# An antibody Fv against a glycerol dehydratase-reactivating factor subunit

Our target is the probable glycerol dehydratase-reactivating factor small subunit from Citrobacter freundii: MSLSSPGVHLFYHSRWQGTRVLDELCWGLEEQGVPCRAICCDDHDCALALGKLAAKSSTLRVGLGLNATGDIALTHAQLPEDRALVCGHTRAGTAQIRTLGANAGQLVKVLPFSEIK

Here is the starting Fv, its heavy (H:) and light (L:) chains each numbered sequentially: VH: QVQLQQSGPRLVRPSQTLSLTCAISGDSITNSKADWSWIRQSPSRGLEWLGRTLVDKKVENDYAVSVKSRITVNPDTSRNQFTLQLNSVTPEDTALYYCARENLYDDDSEGEYLAYWGQGTLVTVSS VL: QSALTQPASVSGSPGQSITISCTGTSSDIQYTNAVNWYQQHPDKAPKVLLYEVSERASGVSSRFSGSKSGNTASLTISGLQAEDQADYHCSSYDSNLEEVFGGGTKLTVL

A model of the two together, with the target as the first chain:
């Protein structure tokens, strides 16, 4: 893997710092060959808003958001502000969180990046 | 060590408001790794989750559908406690009421569960 | 009635193993690993034993183990001891993310 490989960014509320939730999301993505970069961000209450910010910061233009209440949203920088690709929640448990990460990785690989810029 | 101490009246008349308090020691109600819940237990319904409060930059509450129209959970950060208010009670609300701290994914907990419980308050709703 | 179904009672002798079942819907059990187990002695609050189906909470003996298959989660207690005599409750989060509990199982150690 190159030193500056692109990846999906995960913007998460600080209460999740050091938790297995972050690891399971990123491990799910990495199982699909998609690197994950987790960044602490308390700027928004809404998981989708965090996901959009993450997406806009990523060269893959895809982002994950995890808010204080445990809502998880996957979205794309070019989707409407109110549109998520996938939603989840931490109360579904670590196996479901891992699956969400893996599904996010699968979705990233099938999106037509040449059309998105 | 985390301890939850409950207080409040044990007898409430129908149509009135049940009000209970849970005082926290050994932790802060603003702990970012915890949610604070009320649960009740009766012979007919067993354990029944009523609602939770999360105190972060703002208060986020989540209530069980069965009581959502009647319940309020209020955190009090200055006293390090939280209260349950259940309006318009009937004899069906007679139960043993518990407060609890819900752990969220931390070093010792890789899941969400009710880790610390108060001792319980038996509330009888009777005329 | 409880969203999760448990047997009302089970019994065993010291040193034996017993299993307590918890049956729910696919959304409550099969398609989640957020299944917890609580032990409750008489006149005491519940105490968590297992979370995430099979993970032991801090300080819980390895005699307690958990599993699930289909819509049924199971708590197994090996090497039964007198102090294991208690009520046992399973819990999960339903599709509305509300915590739901089983009706409880009274374990008698004979």
């Amino acid at each position: 893997m190159s030193l500056s490989s692109p990846g999906v960014h995960l913007f998460y509320h600080s209460r999740w710092q050091g938790t297995r939730v972050l690891d399971e999301l990123c491990w799910g993505l990495e199982e699909q060959g998609v690197p994950c970069r987790a960044i602490c961000c308390d700027d928004h209450d809404c998981a989708l808003a965090l996901g959009k910010l993450a997406a806009k910061s990523s060269t893959l233009r895809v982002g994950l958001g995890l808010n204080a209440t445990g809502d998880i949203a996957l979205t794309h920088a070019q989707l409407p502000e109110d549109r998520a690709l996938v939603c989840g929640h931490t109360r579904a448990g670590t196996a479901q969180i891992r699956t969400l990460g893996a599904n996010a990785g699968q979705l990233v690989k099938v999106l037509p990046f040449s059309e998105i810029k | 060590q985390v301890q939850l101490q409950q207080s409040g009246p044990r007898l409430v008349r129908p149509s009135q408001t049940l009000s209970l308090t849970c005082a926290i020691s050994g932790d802060s109600i603003t702990n970012s790794k915890a949610d604070w819940s009320w649960i009740r237990q009766s012979p007919s319904r067993g354990l029944e989750w009523l609602g939770r409060t999360l105190v972060d930059k703002k208060v986020e509450n989540d209530y069980a559908v069965s009581v959502k129209s009647r319940i309020t959970v209020n955190p009090d950060t200055s006293r390090n406690q939280f209260t349950l208010q259940l309006n318009s009670v009937t004899p069906e609300d007679t139960a043993l009421y518990y407060c609890a701290r819900e752990n969220l994914y931390d070093d010792d907990s890789e899941g969400e569960y009710l880790a610390y419980w108060g001792q319980g308050t038996l509330v009888t709703v009777s005329s | 009635q409880s969203a999760l179904t448990q047997p009302a009672s089970v019994s065993g002798s010291p040193g034996q193993s017993i299993t307590i079942s918890c049956t729910g819907t696919s959304s409550d059990i099969q398609y989640t690993n957020a299944v917890n187990w609580y032990q409750q002695h008489p006149d005491k609050a519940p105490k968590v034993l297992l979370y995430e189906v099979s993970e032991r909470a801090s300080g819980v003996s390895s005699r307690f183990s958990g599993s699930k298959s289909g819509n049924t989660a199971s708590l197994t207690i090996s090497g039964l001891q007198a102090e294991d005599q208690a009520d046992y409750h399973c819990s999960s989060y339903d599709s509305n993310l509300e915590e739901v509990f089983g009706g409880g199982t009274k374990l008698t150690v004979l």

The structures and binding changes we follow are computed predictions, and none has been measured.

## The loops facing target H13, R15 and R91

We begin with H:D56S + L:L97G, and predicted binding is essentially unchanged. In CDR-H2, serine gives up the aspartate's hydrogen bond to target H13, while in CDR-L3, glycine loses the leucine's contact with target H89. Those losses seem tolerable here, but the starting Fv remains the working design.

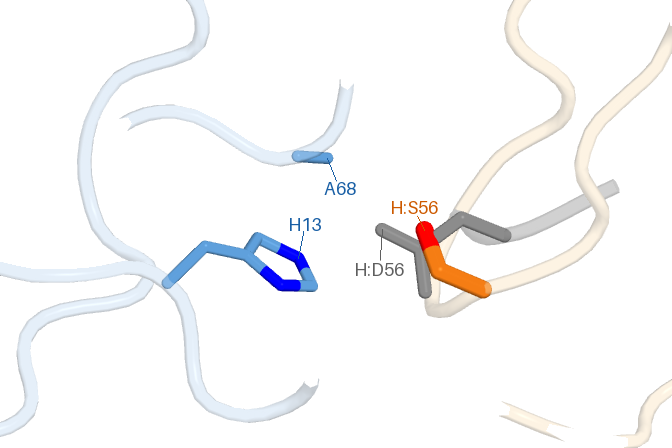
H:D56S beside H13 and A68, with the old side chain gray, the new one orange and target residues blue. In every panel, a dashed line is a polar contact in that particular model; the text follows the consensus of the predictions, so the two can differ.

Next, H:A34E + H:Y105T is expected to hurt. The CDR-H3 tyrosine lies across target W16, T19, V21, T90 and T94, whereas the much smaller threonine reaches only T19. That lost coverage is a plausible cause, although the CDR-H1 mutation also costs a backbone hydrogen bond to target R15.

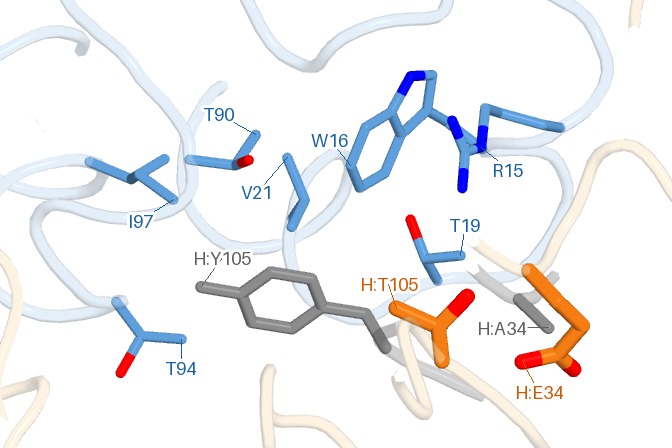
H:A34E + H:Y105T among target residues including R15, W16, T19 and T90.

With H:L54Q + L:Y93E, predicted binding is reduced. The CDR-H2 leucine rests against target R15, A68 and T69, and the CDR-L3 tyrosine against R91. With these more polar replacements, the antibody docks differently: H:Q54 hydrogen-bonds to target T94, and L:E93 only grazes R15 and R91.

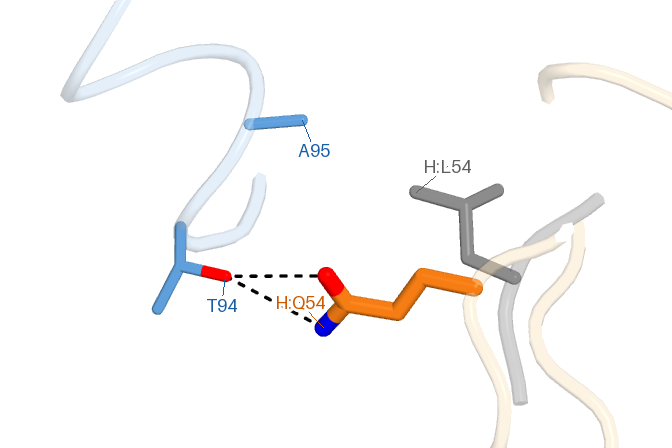
H:L54Q near target T94 and A95, with the old binder overlaid on the new pose.

H:S32D + H:D35W, both in CDR-H1, is predicted to be very harmful. Originally, H:S32 hydrogen-bonds through its backbone to target R15, and H:D35 forms salt bridges with R15 and R91. A bulky neutral ring probably suits those arginines poorly, but the mutant yields no reliable binding geometry to inspect.

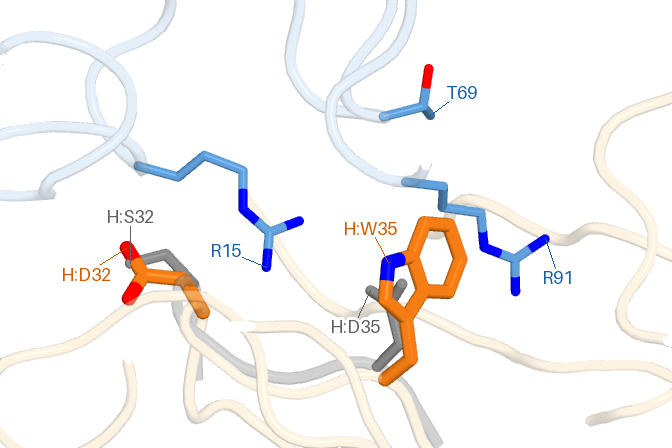
H:S32D + H:D35W with target R15, T69 and R91.

## Around target A92, R20 and D45

Our next step, L:A34G + L:L97G, is expected to enhance affinity. In CDR-L1, alanine and glycine alike only skim target R91 and A92. The leucine's contact with target H89 disappears, and H:E112 settles against target T90. These small shifts don't clearly explain the gain or assign it to either mutation. Both enter the working design.

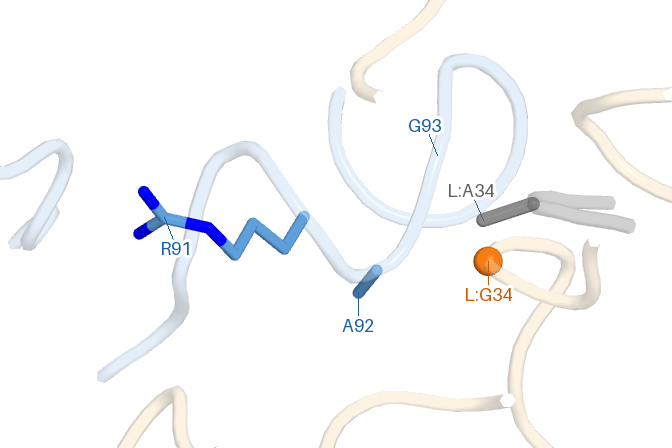
L:A34G beside target R91, A92 and G93.

H:E110Y + L:E99R is predicted to diminish binding sharply. In CDR-H3, a salt bridge to target R20 becomes a hydrogen bond, while L:99 in CDR-L3 makes no lasting target contact before or after. Both mutations make the binder more positive, which may be unwelcome opposite an arginine-rich surface.

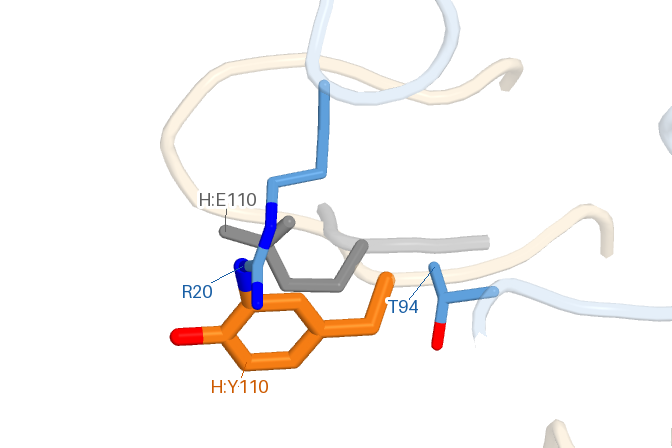
H:E110Y with target R20 and T94.

Now take H:E60Y alone, which is expected to help slightly. The CDR-H2 glutamate sits near another negative charge, target D45. Tyrosine removes that likely repulsion, hydrogen-bonds to D45 and lays its ring against target A68 and T69. We carry it forward.

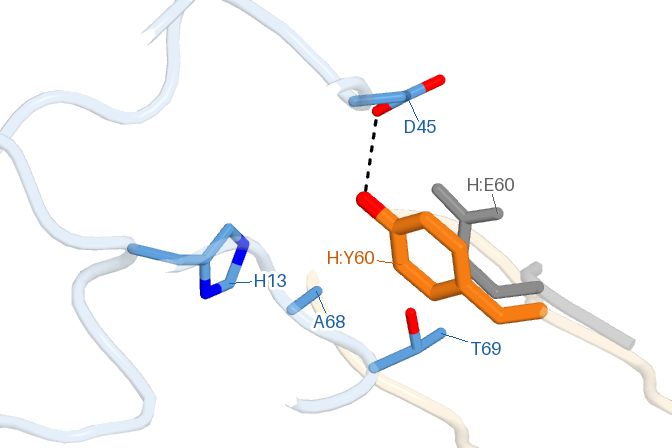
H:E60Y among target H13, D45, A68 and T69.

## The side chains around target R15

H:L54W is expected to reduce affinity. Tryptophan still touches target R15 but trades A68 for T69. Nearby, the hydrogen bonds from H:D56 to target H13 and from H:Y60 to target D45 disappear. Although others form, the larger ring may be unsettling CDR-H2.

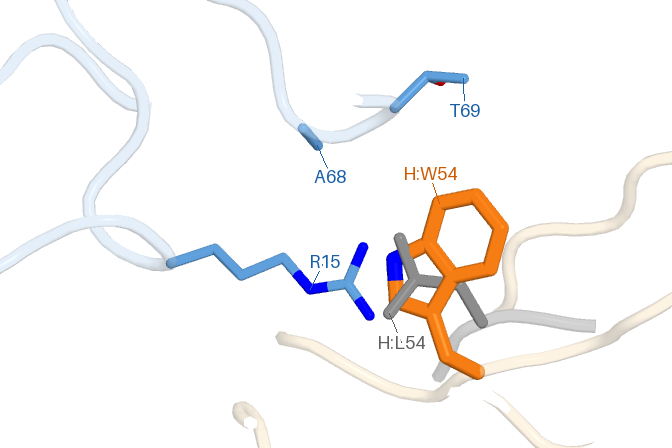
H:L54W against target R15, A68 and T69.

We revisit H:L54Q + L:Y93E on the current working design, and predicted binding is greatly reduced. The leucine against target R15 and A68 is gone, as is the ring against R91, and no dependable pose emerges. Offering arginine an opposite charge apparently cannot make up for those surfaces.

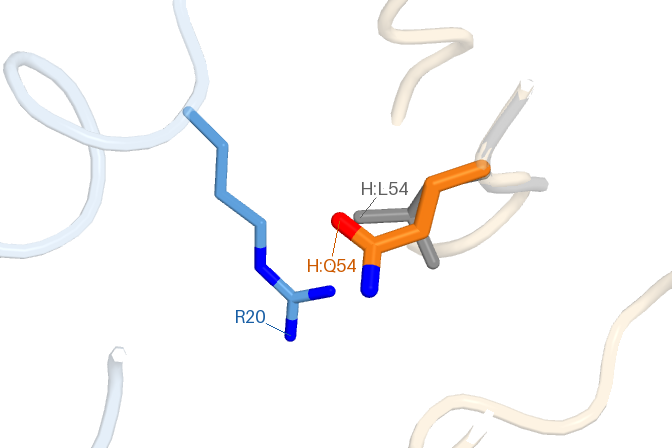
H:L54Q near target R20, with the old binder overlaid on the new pose.

H:K33N + H:L104Y is predicted to be harmful. The CDR-H1 lysine hydrogen-bonds to the target backbone at R15 and Q17, while the shorter asparagine scarcely reaches R15. In CDR-H3, tyrosine keeps the leucine's contacts with target R15 and W16. The lost lysine is the likelier cause, though this pair cannot settle it.

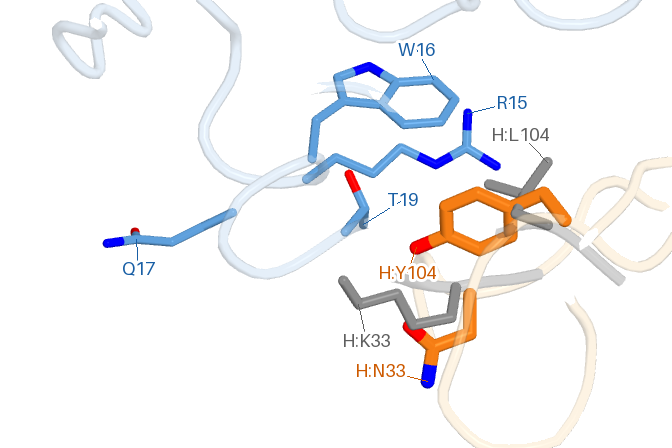
H:K33N + H:L104Y with target R15, W16, Q17 and T19.

## CDR-L1 and the target helix near Q96

With H:E110Y + L:T32D, predicted binding is slightly improved. Tyrosine stays against target R20 without the salt bridge. Where threonine made only glancing contact, L:D32 nestles against target A95 and Q96, with a main-chain hydrogen bond to Q96. Unlike H:E110Y + L:E99R, this pair preserves net charge, which may matter. Both mutations join the working design.

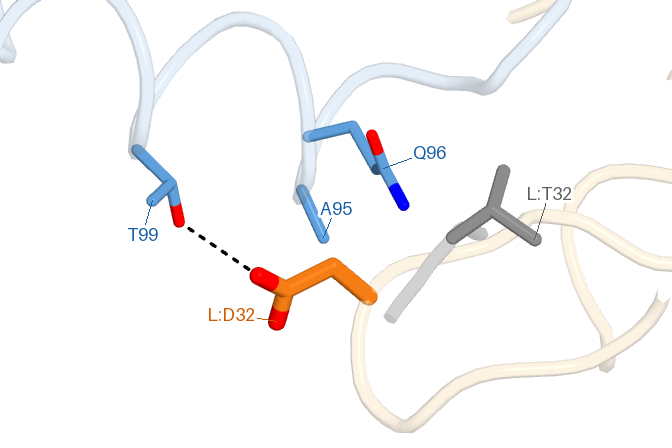
L:T32D near target A95, Q96 and T99, with the old binder overlaid on the new pose.

L:G34L is expected to hurt. By now, the glycine backbone hydrogen-bonds to the backbone of target A92. Leucine adds contact with R91 and A92 but loses that bond, suggesting that close approach matters more here than side-chain surface.

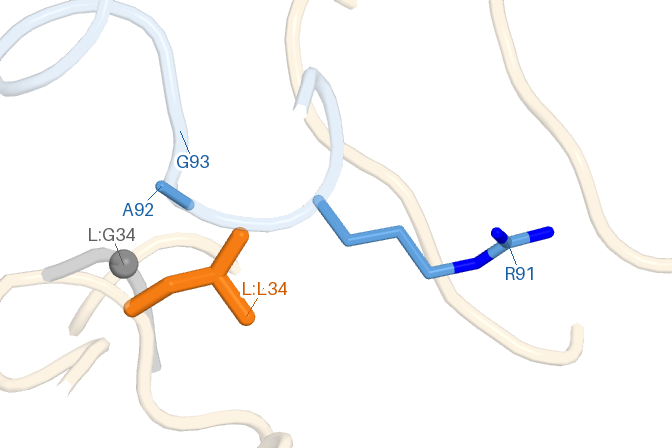
L:G34L beside target R91, A92 and G93.

For L:D32T + L:A57P, predicted binding is reduced. Restoring threonine gives up the aspartate's close fit against target A95 and Q96. That supports a role for L:D32, but the CDR-L2 proline could act indirectly, even though neither it nor the alanine holds a target contact.

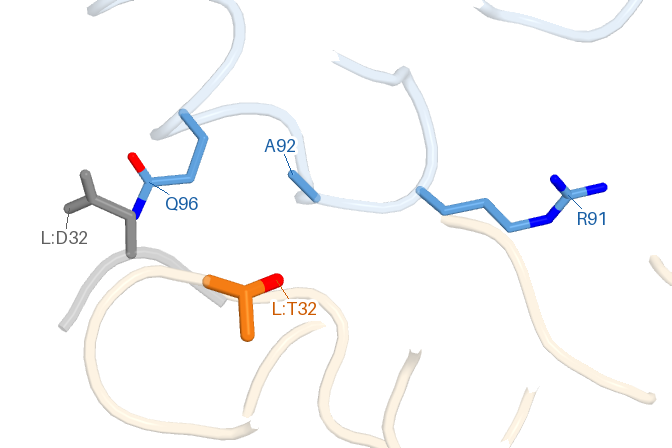
L:D32T near target R91, A92 and Q96, with the old binder overlaid on the new pose.

## CDR-H2 and the surrounding loops

The reversal H:Y60E is predicted to be harmless, with no clear gain either. Glutamate still touches target T69, but faces the like charge of D45 without the hydrogen bond. The contacts don't explain this indifference, and the tyrosine's earlier advantage looks marginal or dependent on context. The working design keeps H:Y60.

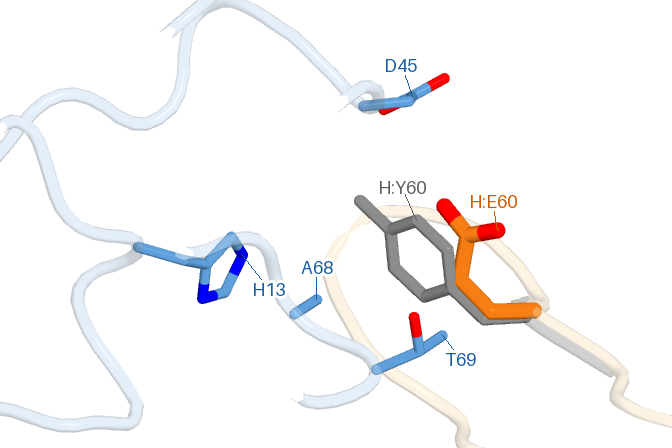
H:Y60E among target H13, D45, A68 and T69.

H:D56T is predicted to diminish binding. Aspartate touches and hydrogen-bonds to target H13, whereas threonine makes no persistent contact. Remember, though, that serine also loses this bond in our first step, with no net penalty. Threonine's branching, or the different accompanying mutations, may account for the contrast.

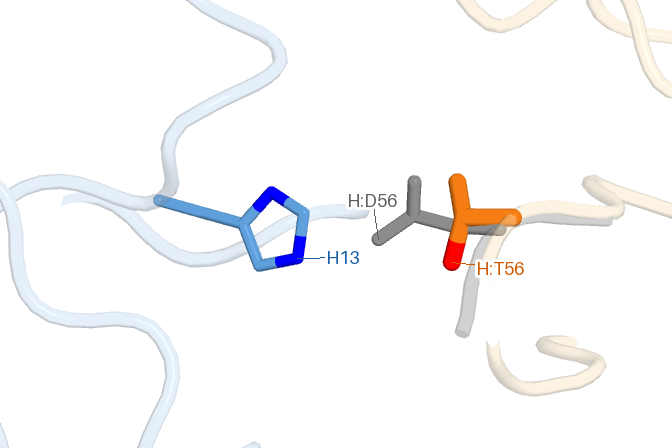
H:D56T beside target H13.

The next step, H:L54S + L:D32L, is expected to reduce affinity. Serine gives up the leucine's contact with target A68 and only brushes R15. Meanwhile, L:L32 lets go of target A95 and Q96. Separate patches loosen together, so either could be responsible.

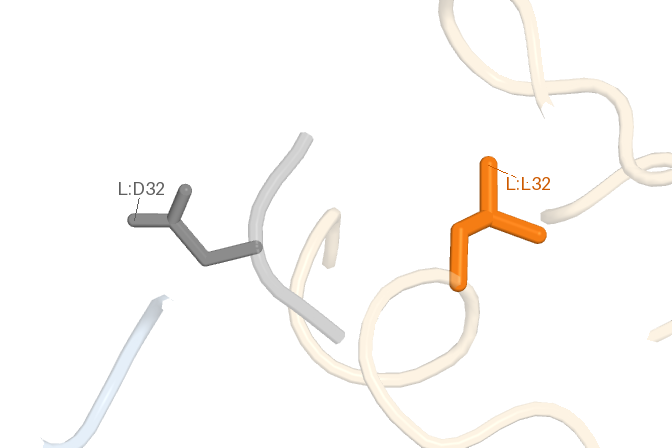
L:D32L, with the old binder overlaid on the new pose and no target residue close enough to draw.

H:L54V + L:Y93Q is expected to hurt. Valine retains target R15 but no longer reaches A68, and H:Y60 loses its hydrogen bond to target D45. Glutamine still meets target R91, though probably less effectively than a flat aromatic ring.

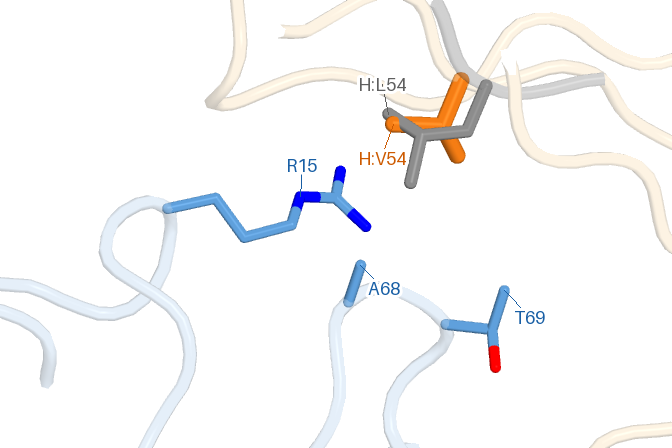
H:L54V with target R15, A68 and T69.

With H:K33N + L:Y93F, predicted binding is reduced. Phenylalanine preserves the contact with target R91 and adds A92, while asparagine again loses the hydrogen bonds to the target backbone at R15 and Q17. Suspicion returns to the missing lysine, although the tyrosine's hydroxyl may also count.

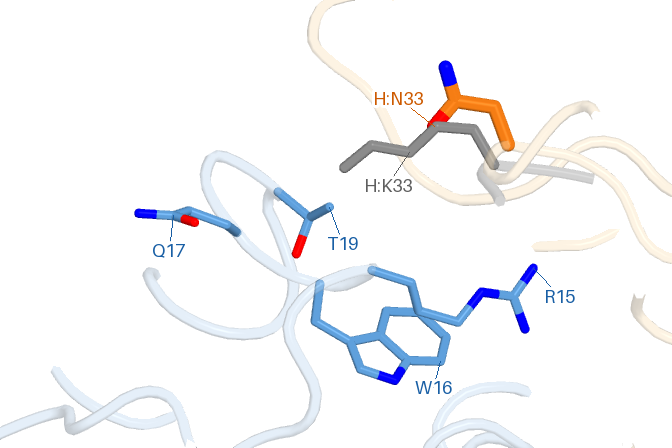
H:K33N beside target R15, W16, Q17 and T19.

## The interface as a whole

The best design carries H:E60Y + H:E110Y + L:T32D + L:A34G + L:L97G, and its predicted binding is greatly improved over the start, with a confidently modelled interface.

Here is its sequence: VH: QVQLQQSGPRLVRPSQTLSLTCAISGDSITNSKADWSWIRQSPSRGLEWLGRTLVDKKVYNDYAVSVKSRITVNPDTSRNQFTLQLNSVTPEDTALYYCARENLYDDDSYGEYLAYWGQGTLVTVSS VL: QSALTQPASVSGSPGQSITISCTGTSSDIQYDNGVNWYQQHPDKAPKVLLYEVSERASGVSSRFSGSKSGNTASLTISGLQAEDQADYHCSSYDSNGEEVFGGGTKLTVL

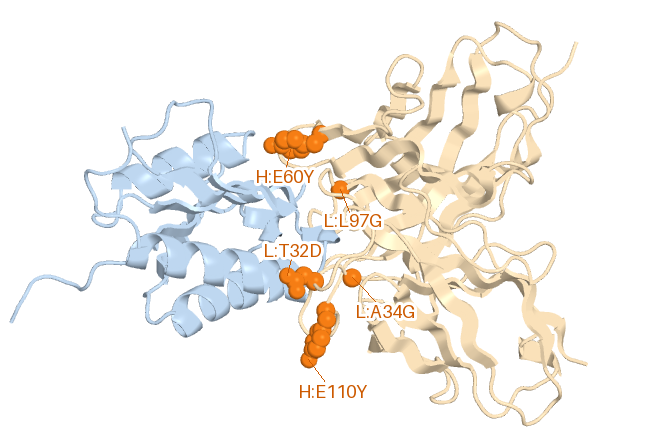
The final complex, with the target pale blue, the binder pale orange and side chains that differ from the start as orange spheres.

So what does this target want? The predictions favor surrounding its R15 and R91 with both charge and close packing. The acids H:D35, H:E102 and H:E112 supply salt bridges, H:L54 supplies a medium-sized hydrophobic side chain, and L:Y93 an aromatic face. They also favor a long hydrogen-bond donor at H:33 and a broad ring at H:105, although that evidence comes from paired mutations.

Along the target helix, the preferred combination is aspartate at L:32 and glycine at L:34, where the backbones meet. In CDR-H2, aspartate at H:56 suits target H13 better than threonine does, while tyrosine at H:60 offers at most a small advantage near target D45.

The predictions argue against bulk at L:34 or H:35, and against replacing H:L54, since every variant that does so fares worse. More tentatively, they advise against making the binder more positive opposite these arginines.